# Substitutions in a nanobody against a Paenibacillus response regulatory domain-containing protein

Target, a response regulatory domain-containing protein from Paenibacillus: MRAILVDDEQLALRQLRQMLECDVGGVEVIEMCMDPSQVVDMTTKHQPDVVFLDIHMPGINGLQLGEQLQSAVPGTEIVFVTGCGQCTADAFKLNALDYILKPIQADRLRQTVQHLREKQKANEETDLNSQRH

Starting nanobody, numbered sequentially along the chain: QVQLQESGGGLVEAGGSLRLSCLGSGLTDDVILMGWFRQAPGKEREFVASIIYPDDITNYADSVKGRFTISRDNAKNTVYLQMSSLKPEDTAVYYCAGKWYRSKTVWGQGTQVTVSS

The two are predicted to dock like this:
């Protein structure tokens, strides 16, 4: 499973990568991004399975960025990560896979990764059924 | 298919209290986020409150802070909105909304709350 991490705080990126690659396992972090203006192009280029996206970043609303990603790269799942719950009003408008509060706990992240794997298996079964016609 | 059904609306005098309930049915995945919205006649639908699963982190619109409380009962698949110190400005149709893994946002049909002066 290939992931891109987006957060304006470098320590947050390093901690989340450590959790995904070492504590949870089975997730490869292929890019870490601190500049939200690069995220759509980076995601389009790499076609990751998931983007972990901080909502509260300087210069752009992370929810708006999530809308752009869902439109530009519909095959990529989005997981919002936030230190602040007040942004949840707009989350109801997006088809995000998950919405996680900081500080992120490994068990909570395992649940998210498990749901990502289940969704990937369901998509593969649908694609195989479609090809048989 | 997930469905949401609101209940508990009605007519109440200003200063009074009501508790709204939102019953979820057809649940196949874990809930991520539940919330309440409201729409007064001639106005846009506005956010009221939300609760993030599983830690039950709550958030409120400024207009209802200190007066409304969102909570849940996982065993009953029910989310509550306890409303107190109600004002005529709280008159609206109240909608429950929810997000699950693998699904779009689900909306209930709404329940009317009318606060008389």

All structures and outcomes here come from computation, and none has been measured in an experiment.

## D55Y + I57V + Y101R

Relative to the starting design, D55Y + I57V + Y101R strengthens the predicted interaction. In CDR2, Asp55 has no stable partner, whereas Tyr55 lies against target Leu101 and Arg108, hydrogen bonding to the former's backbone and to the latter. Val57 keeps the isoleucine's contact with Leu101. In CDR3, Arg101 turns the tyrosine's hydrogen bond to target Asp98 into a salt bridge and hydrogen bonds to His115 and the Leu97 backbone, though it sits near the like-charged Arg108. Binder Arg102 loses its salt bridge to target Glu118 in this model. The credit cannot be divided, and all three substitutions enter the current lead.

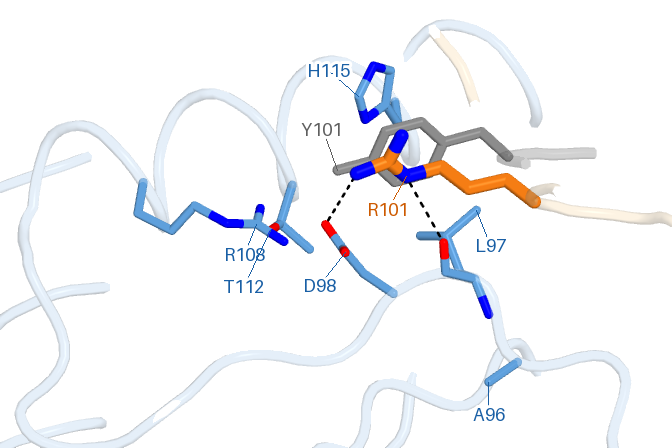
Y101R near target Leu97, Asp98, Arg108 and His115, with the old side chain gray, the new one orange and target residues blue. Only one of the repeated predictions is pictured each time, with dashes for its possible hydrogen bonds; the text follows the consensus of the predictions, so the two can differ.

## Y55Q + K99R

Swapping in Y55Q + K99R is predicted to leave a weaker binder. Arg99 in CDR3 does what the lysine does, touching target Phe92 and hydrogen bonding to the Leu94 backbone. Gln55, however, keeps none of the tyrosine's contacts with target Leu101 and Arg108, so losing the ring is the likelier cause.

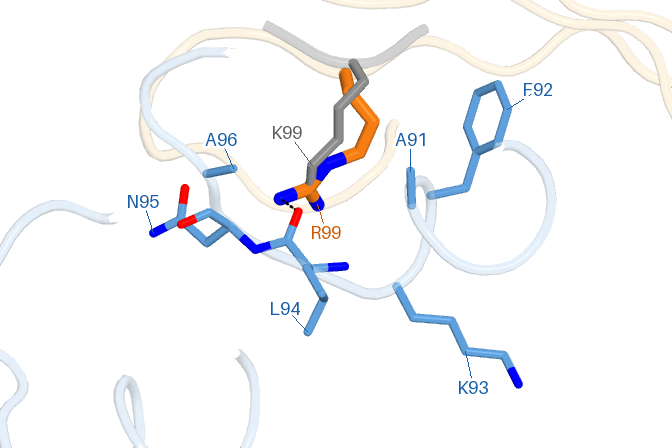
K99R beside target Ala91, Phe92 and Leu94.

## L33F + A97Q + R101Q

For L33F + A97Q + R101Q, the prediction is a large regression from the current lead. The mutant cannot be placed reliably on the target, so we have only the old contacts to read. Binder Leu33 in CDR1 and Ala97 in CDR3 both touch target Phe92, and larger side chains may crowd it. Gln101 also gives up the charge that pairs with target Asp98.

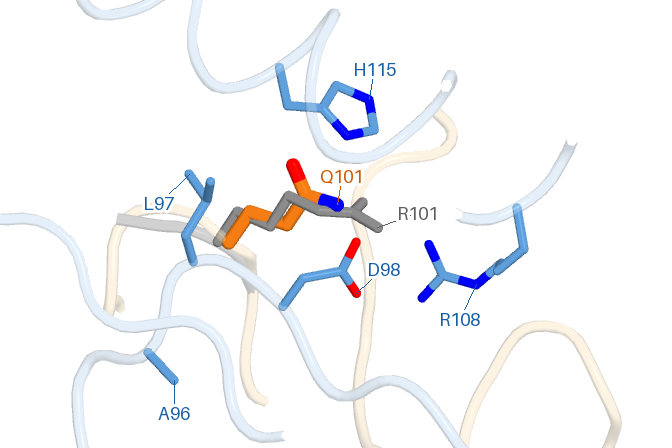
R101Q, laid onto the earlier design's pose, near target Leu97, Asp98 and His115.

## K99M

Relative to the current lead, K99M makes the modelled interaction stronger. The lysine's hydrogen bond to the target Leu94 backbone goes, and Met99 rests against Ala91 as well as Phe92. A flexible, uncharged side chain probably suits this nonpolar helix surface better. Binder Ser50 and Lys104 also gain contact with target Phe92 and Asn95, respectively, while Tyr55 eases away from Arg108. Met99 is carried forward.

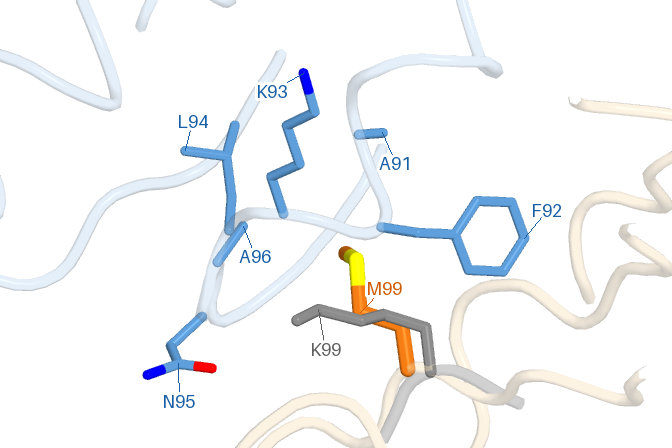
K99M beside target Ala91, Phe92 and Leu94.

## A97W + G98V + T105E

With A97W + G98V + T105E swapped in, we expect a much weaker binder. No dependable complex emerges. In the lead, all three CDR3 residues border target Phe92, Gly98 only lightly, and Thr105 hydrogen bonds to the backbone of Phe92 and Leu94. Added bulk and a charge around that ring could each be responsible.

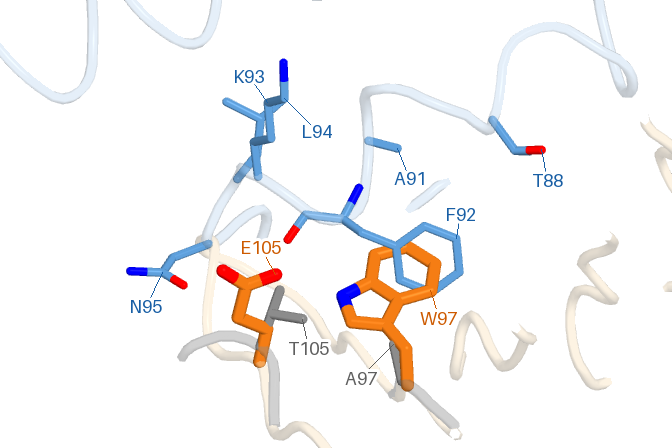
T105E and A97W, laid onto the earlier design's pose, around target Phe92 and Leu94.

## I52L + P54D + K104P

I52L + P54D + K104P brings essentially no predicted change from the current lead. In CDR2, Asp54 forms a salt bridge with target Arg108, which the proline only grazes, but also approaches the negative Asp98. Leu52 keeps target Tyr99 and Leu101 while losing Gly85 and Thr88, and Pro104 loosens the contact with Asn95. Binder Ile32 and Val57 lose some packing too. Gains and losses may cancel, and the lead stays.

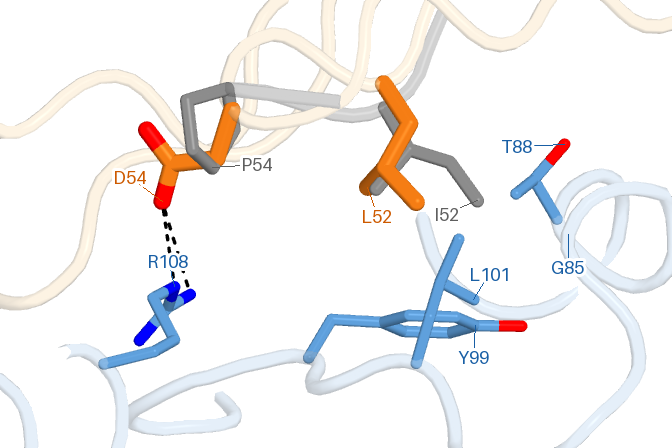
I52L and P54D with target Thr88, Tyr99, Leu101 and Arg108.

## P54N + M99L + R102G

Against the current lead, P54N + M99L + R102G weakens the predicted interaction. Asn54, like the proline, only brushes target Arg108. Leu99 is hydrophobic, but its shorter, branched side chain makes just glancing contact with Ala91 and Phe92. Gly102 trades the salt bridge to target Glu118, present in the current lead, for a backbone hydrogen bond with Ala96. Either CDR3 loss could explain the decline.

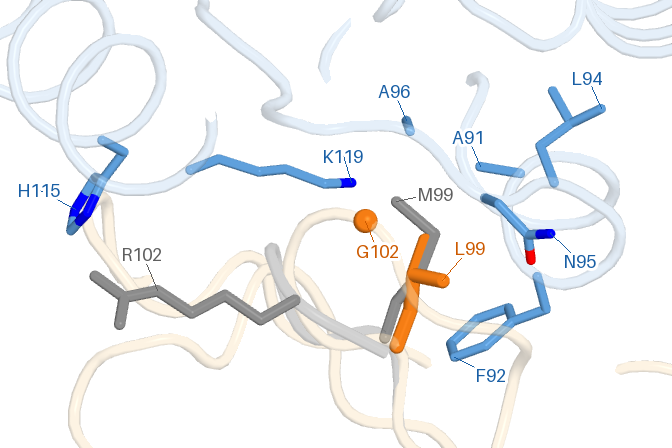
R102G and M99L with target Ala91, Phe92, Ala96 and His115.

## Y53N + T58S + S103I

Introducing Y53N + T58S + S103I should, by the computation, leave a weaker binder. These positions are peripheral. Binder residues 53 and 58 in CDR2 lose faint contacts with target Arg108 and Gln86, respectively, and Ile103 in CDR3 skims Asn95 just as the serine does. Such small differences do not really explain the result.

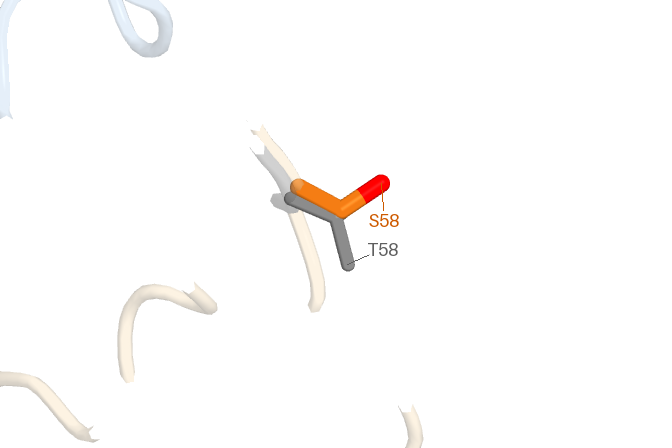
T58S, with no target residue close enough to be drawn.

## S50K

S50K is predicted to be a severe regression from the current lead. Binder Ser50, at the start of CDR2, hydrogen bonds to target Thr88 and touches Phe92. With lysine there, the model finds no convincing binding arrangement. This substitution acts alone, and I infer that the site has no room for a long, charged side chain.

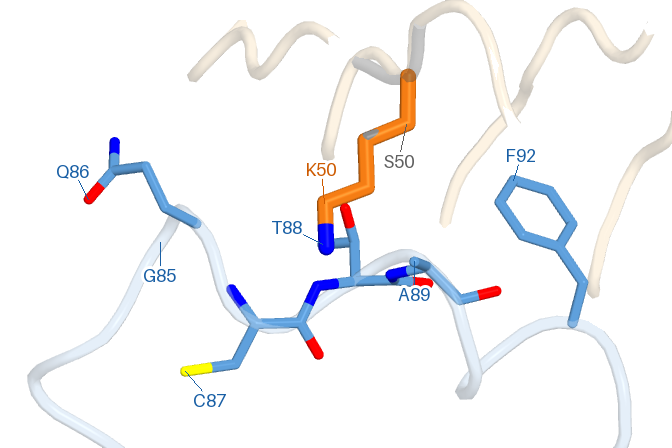
S50K, laid onto the earlier design's pose, near target Thr88, Ala89 and Phe92.

## S103R

Relative to the current lead, S103R makes the predicted interaction neither stronger nor weaker. Serine and arginine alike make only marginal contact with target Asn95, so the new charge apparently has no partner. The lead keeps Ser103.

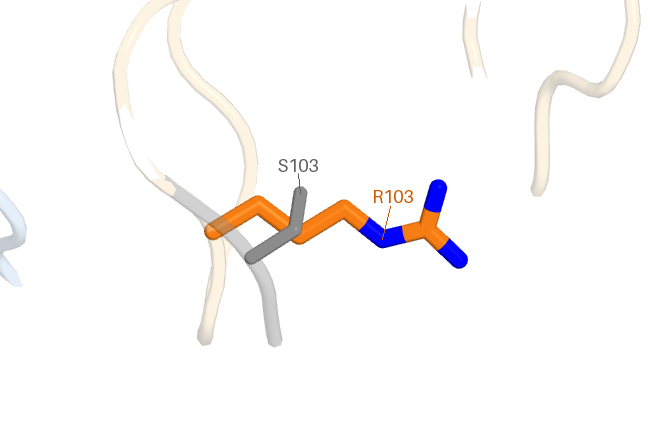
S103R, with no target residue near enough to be shown.

## I32M + Y55V + R101L

Swapping in I32M + Y55V + R101L is expected to leave a far weaker binder. Its placement on the target is too uncertain to interpret. In the lead, Ile32 in CDR1 and Tyr55 together cover the target strand from Asp98 to Leu101, while Arg101 pairs with Asp98. Valine lacks the tyrosine's reach and hydroxyl, and leucine cannot form a salt bridge, but the effects cannot be separated.

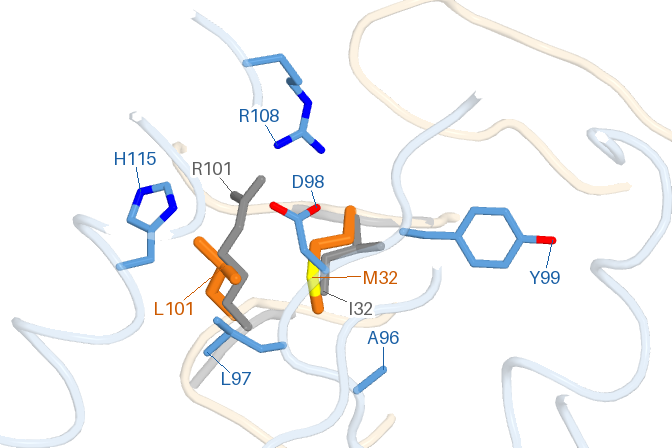
R101L and I32M, laid onto the earlier design's pose, near target Leu97, Asp98 and Tyr99.

## R101A

For R101A, the model shows no real change from the current lead. Ala101 retains contact with target Leu97 but loses the Asp98 salt bridge and the His115 hydrogen bond. It also removes a positive charge near target Arg108, against which binder Pro54 and Tyr55 now settle. The arginine's attractions may therefore be largely offset by repulsion, and its loss alone is unlikely to explain the earlier setbacks involving this position. Arg101 stays in the lead.

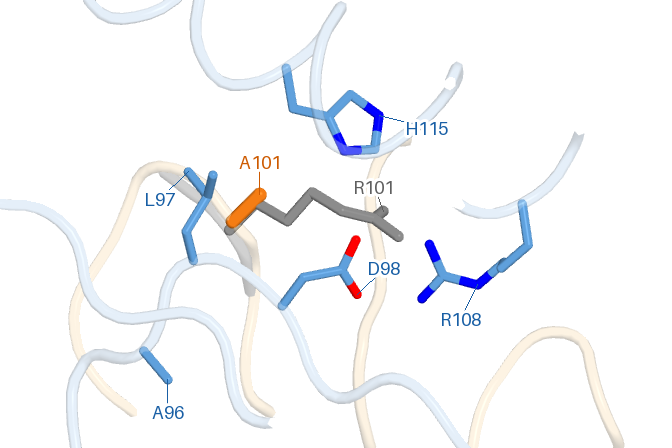
R101A near target Leu97, Asp98, Arg108 and His115.

## L33N + N59L

Compared with the current lead, L33N + N59L makes the computed interaction much weaker. No trustworthy complex is obtained. Binder Leu33 normally supplies nonpolar contact to target Thr88 and Phe92, while Asn59 in CDR2 hydrogen bonds to Thr88 and the Gln86 backbone. Each replacement reverses the polarity at its site, and either mismatch might be enough.

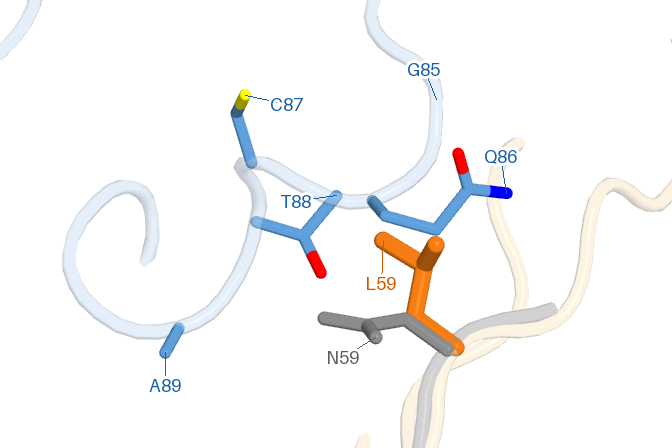
N59L, laid onto the earlier design's pose, beside target Gln86 and Thr88.

## P54D + W100L

Swapping in P54D + W100L is predicted to leave a stronger binder. Asp54 again forms a salt bridge with target Arg108, despite nearby Asp98. Leu100 in CDR3, like the tryptophan, hardly reaches target Ala96, but binder Met99 now rests against that residue. The salt bridge is an appealing explanation, yet P54D brought no net gain with its earlier partners, and neither substitution is tested alone. Both join the current lead.

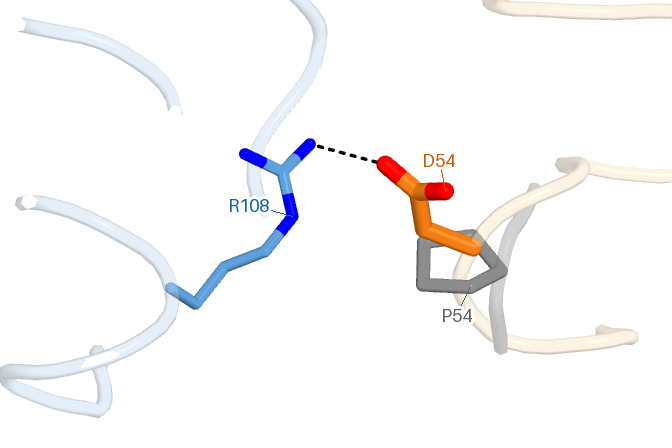
P54D beside target Arg108.

## R102W

R102W represents no appreciable change from the current lead in predicted binding. This CDR3 residue gives up its salt bridge to target Glu118 and instead lays a broad ring against Leu97, His115 and Lys119. Packing seems to compensate for the lost charge pair. Arg102 is retained.

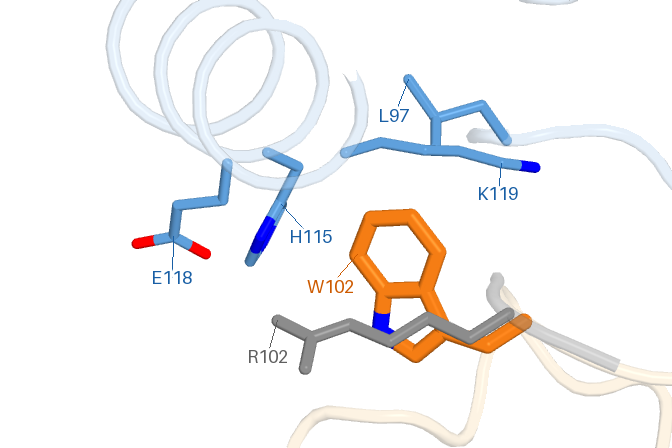
R102W among target Leu97, His115, Glu118 and Lys119.

## I52L + S103R

Relative to the current lead, I52L + S103R leaves the modelled interaction about as strong. Leu52 again holds target Tyr99 and Leu101 while releasing Gly85 and Thr88, and Arg103 remains peripheral. Binder Ile32 loses target Tyr99, and Arg102 gains Lys119. Either leucine or isoleucine appears adequate at position 52, and the lead is unchanged.

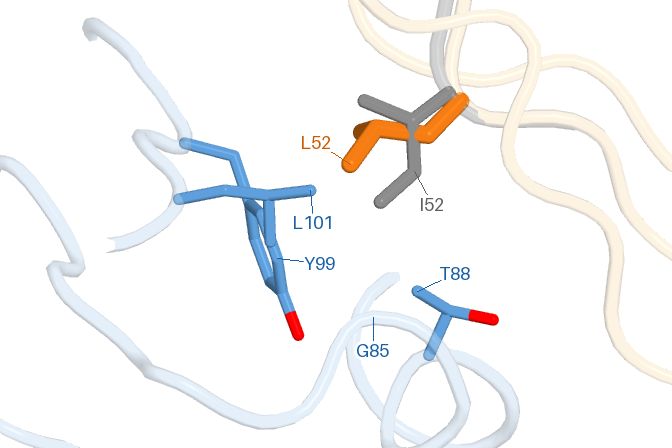
I52L with target Gly85, Thr88, Tyr99 and Leu101.

## L33F + Y55W + S103R

With L33F + Y55W + S103R swapped in, the prediction is a much weaker binder. Phe33 adds target Ala91 and Tyr99 to the leucine's contacts, but binder Ser50 loses Phe92, Val57 loses Gly85, and Asn59 shifts its backbone partner from Gln86 to Gly85. Trp55 leaves target Ile100 and Leu101 for Gln105, forfeiting the backbone hydrogen bond. Since S103R is neutral alone, one or both larger rings probably disturb the fit.

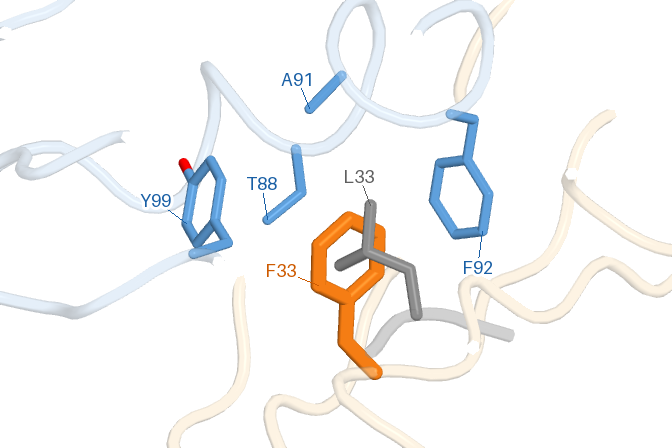
L33F among target Thr88, Ala91, Phe92 and Tyr99.

## K104S

For K104S, predicted binding is about level with the current lead. Both side chains at this CDR3 position only graze target Asn95, so the lysine's charge seems to matter little. The substitution is not carried forward.

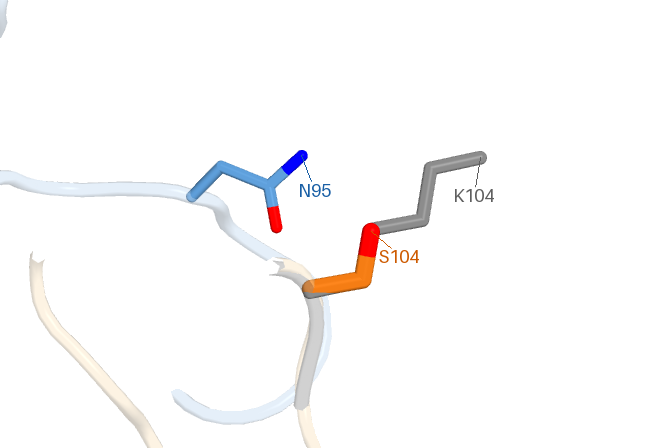
K104S beside target Asn95.

## What this target wants from a binder

The best design carries P54D + D55Y + I57V + K99M + W100L + Y101R. It is predicted to bind far better than the starting nanobody, with moderate confidence in the modelled interface.

Final sequence: QVQLQESGGGLVEAGGSLRLSCLGSGLTDDVILMGWFRQAPGKEREFVASIIYDYDVTNYADSVKGRFTISRDNAKNTVYLQMSSLKPEDTAVYYCAGMLRRSKTVWGQGTQVTVSS

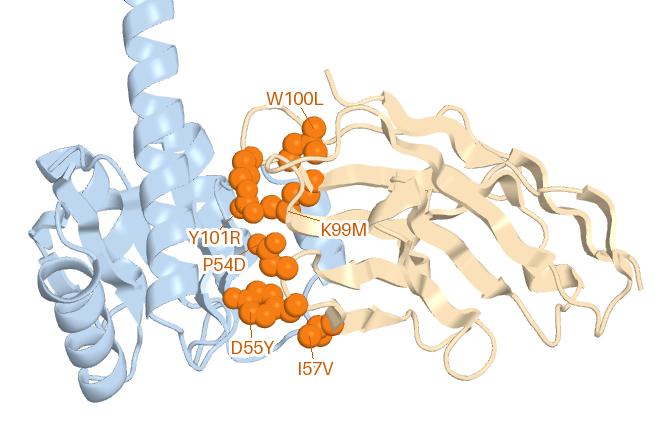
The final complex, with the target pale blue, the binder pale orange and side chains that differ from the start as orange spheres.

The predictions favor a close, mostly nonpolar fit around target Phe92, supplied by binder Leu33, framework Phe37, a small Ala97 and a flexible Met99, with framework Phe47 against neighboring Ala89. Methionine's advantage over lysine at 99 is the one gain isolated to a single substitution. Beside this patch, the models favor compact hydrogen bonding residues: Ser50 and Asn59 toward target Thr88 and Gln86, and Thr105 toward the Phe92 backbone.

Along the target strand containing Tyr99 and Leu101, they favor aliphatic side chains at binder positions 32, 52 and 57, and tyrosine at 55, which combines packing with a backbone hydrogen bond. Every mutant replacing that tyrosine fares worse, though always with other substitutions present.

The charged rim looks more forgiving. Binder Asp54, Arg101 and Arg102 pair with target Arg108, Asp98 and Glu118, respectively, yet alanine at 101 or tryptophan at 102 is predicted to do about as well. Changes at 103 and 104 offer no computed gain.

The predictions argue most directly against a long, charged residue at binder position 50. From combined substitutions, they also warn against added bulk around target Phe92 and against reversing the polarity at binder positions 33 and 59.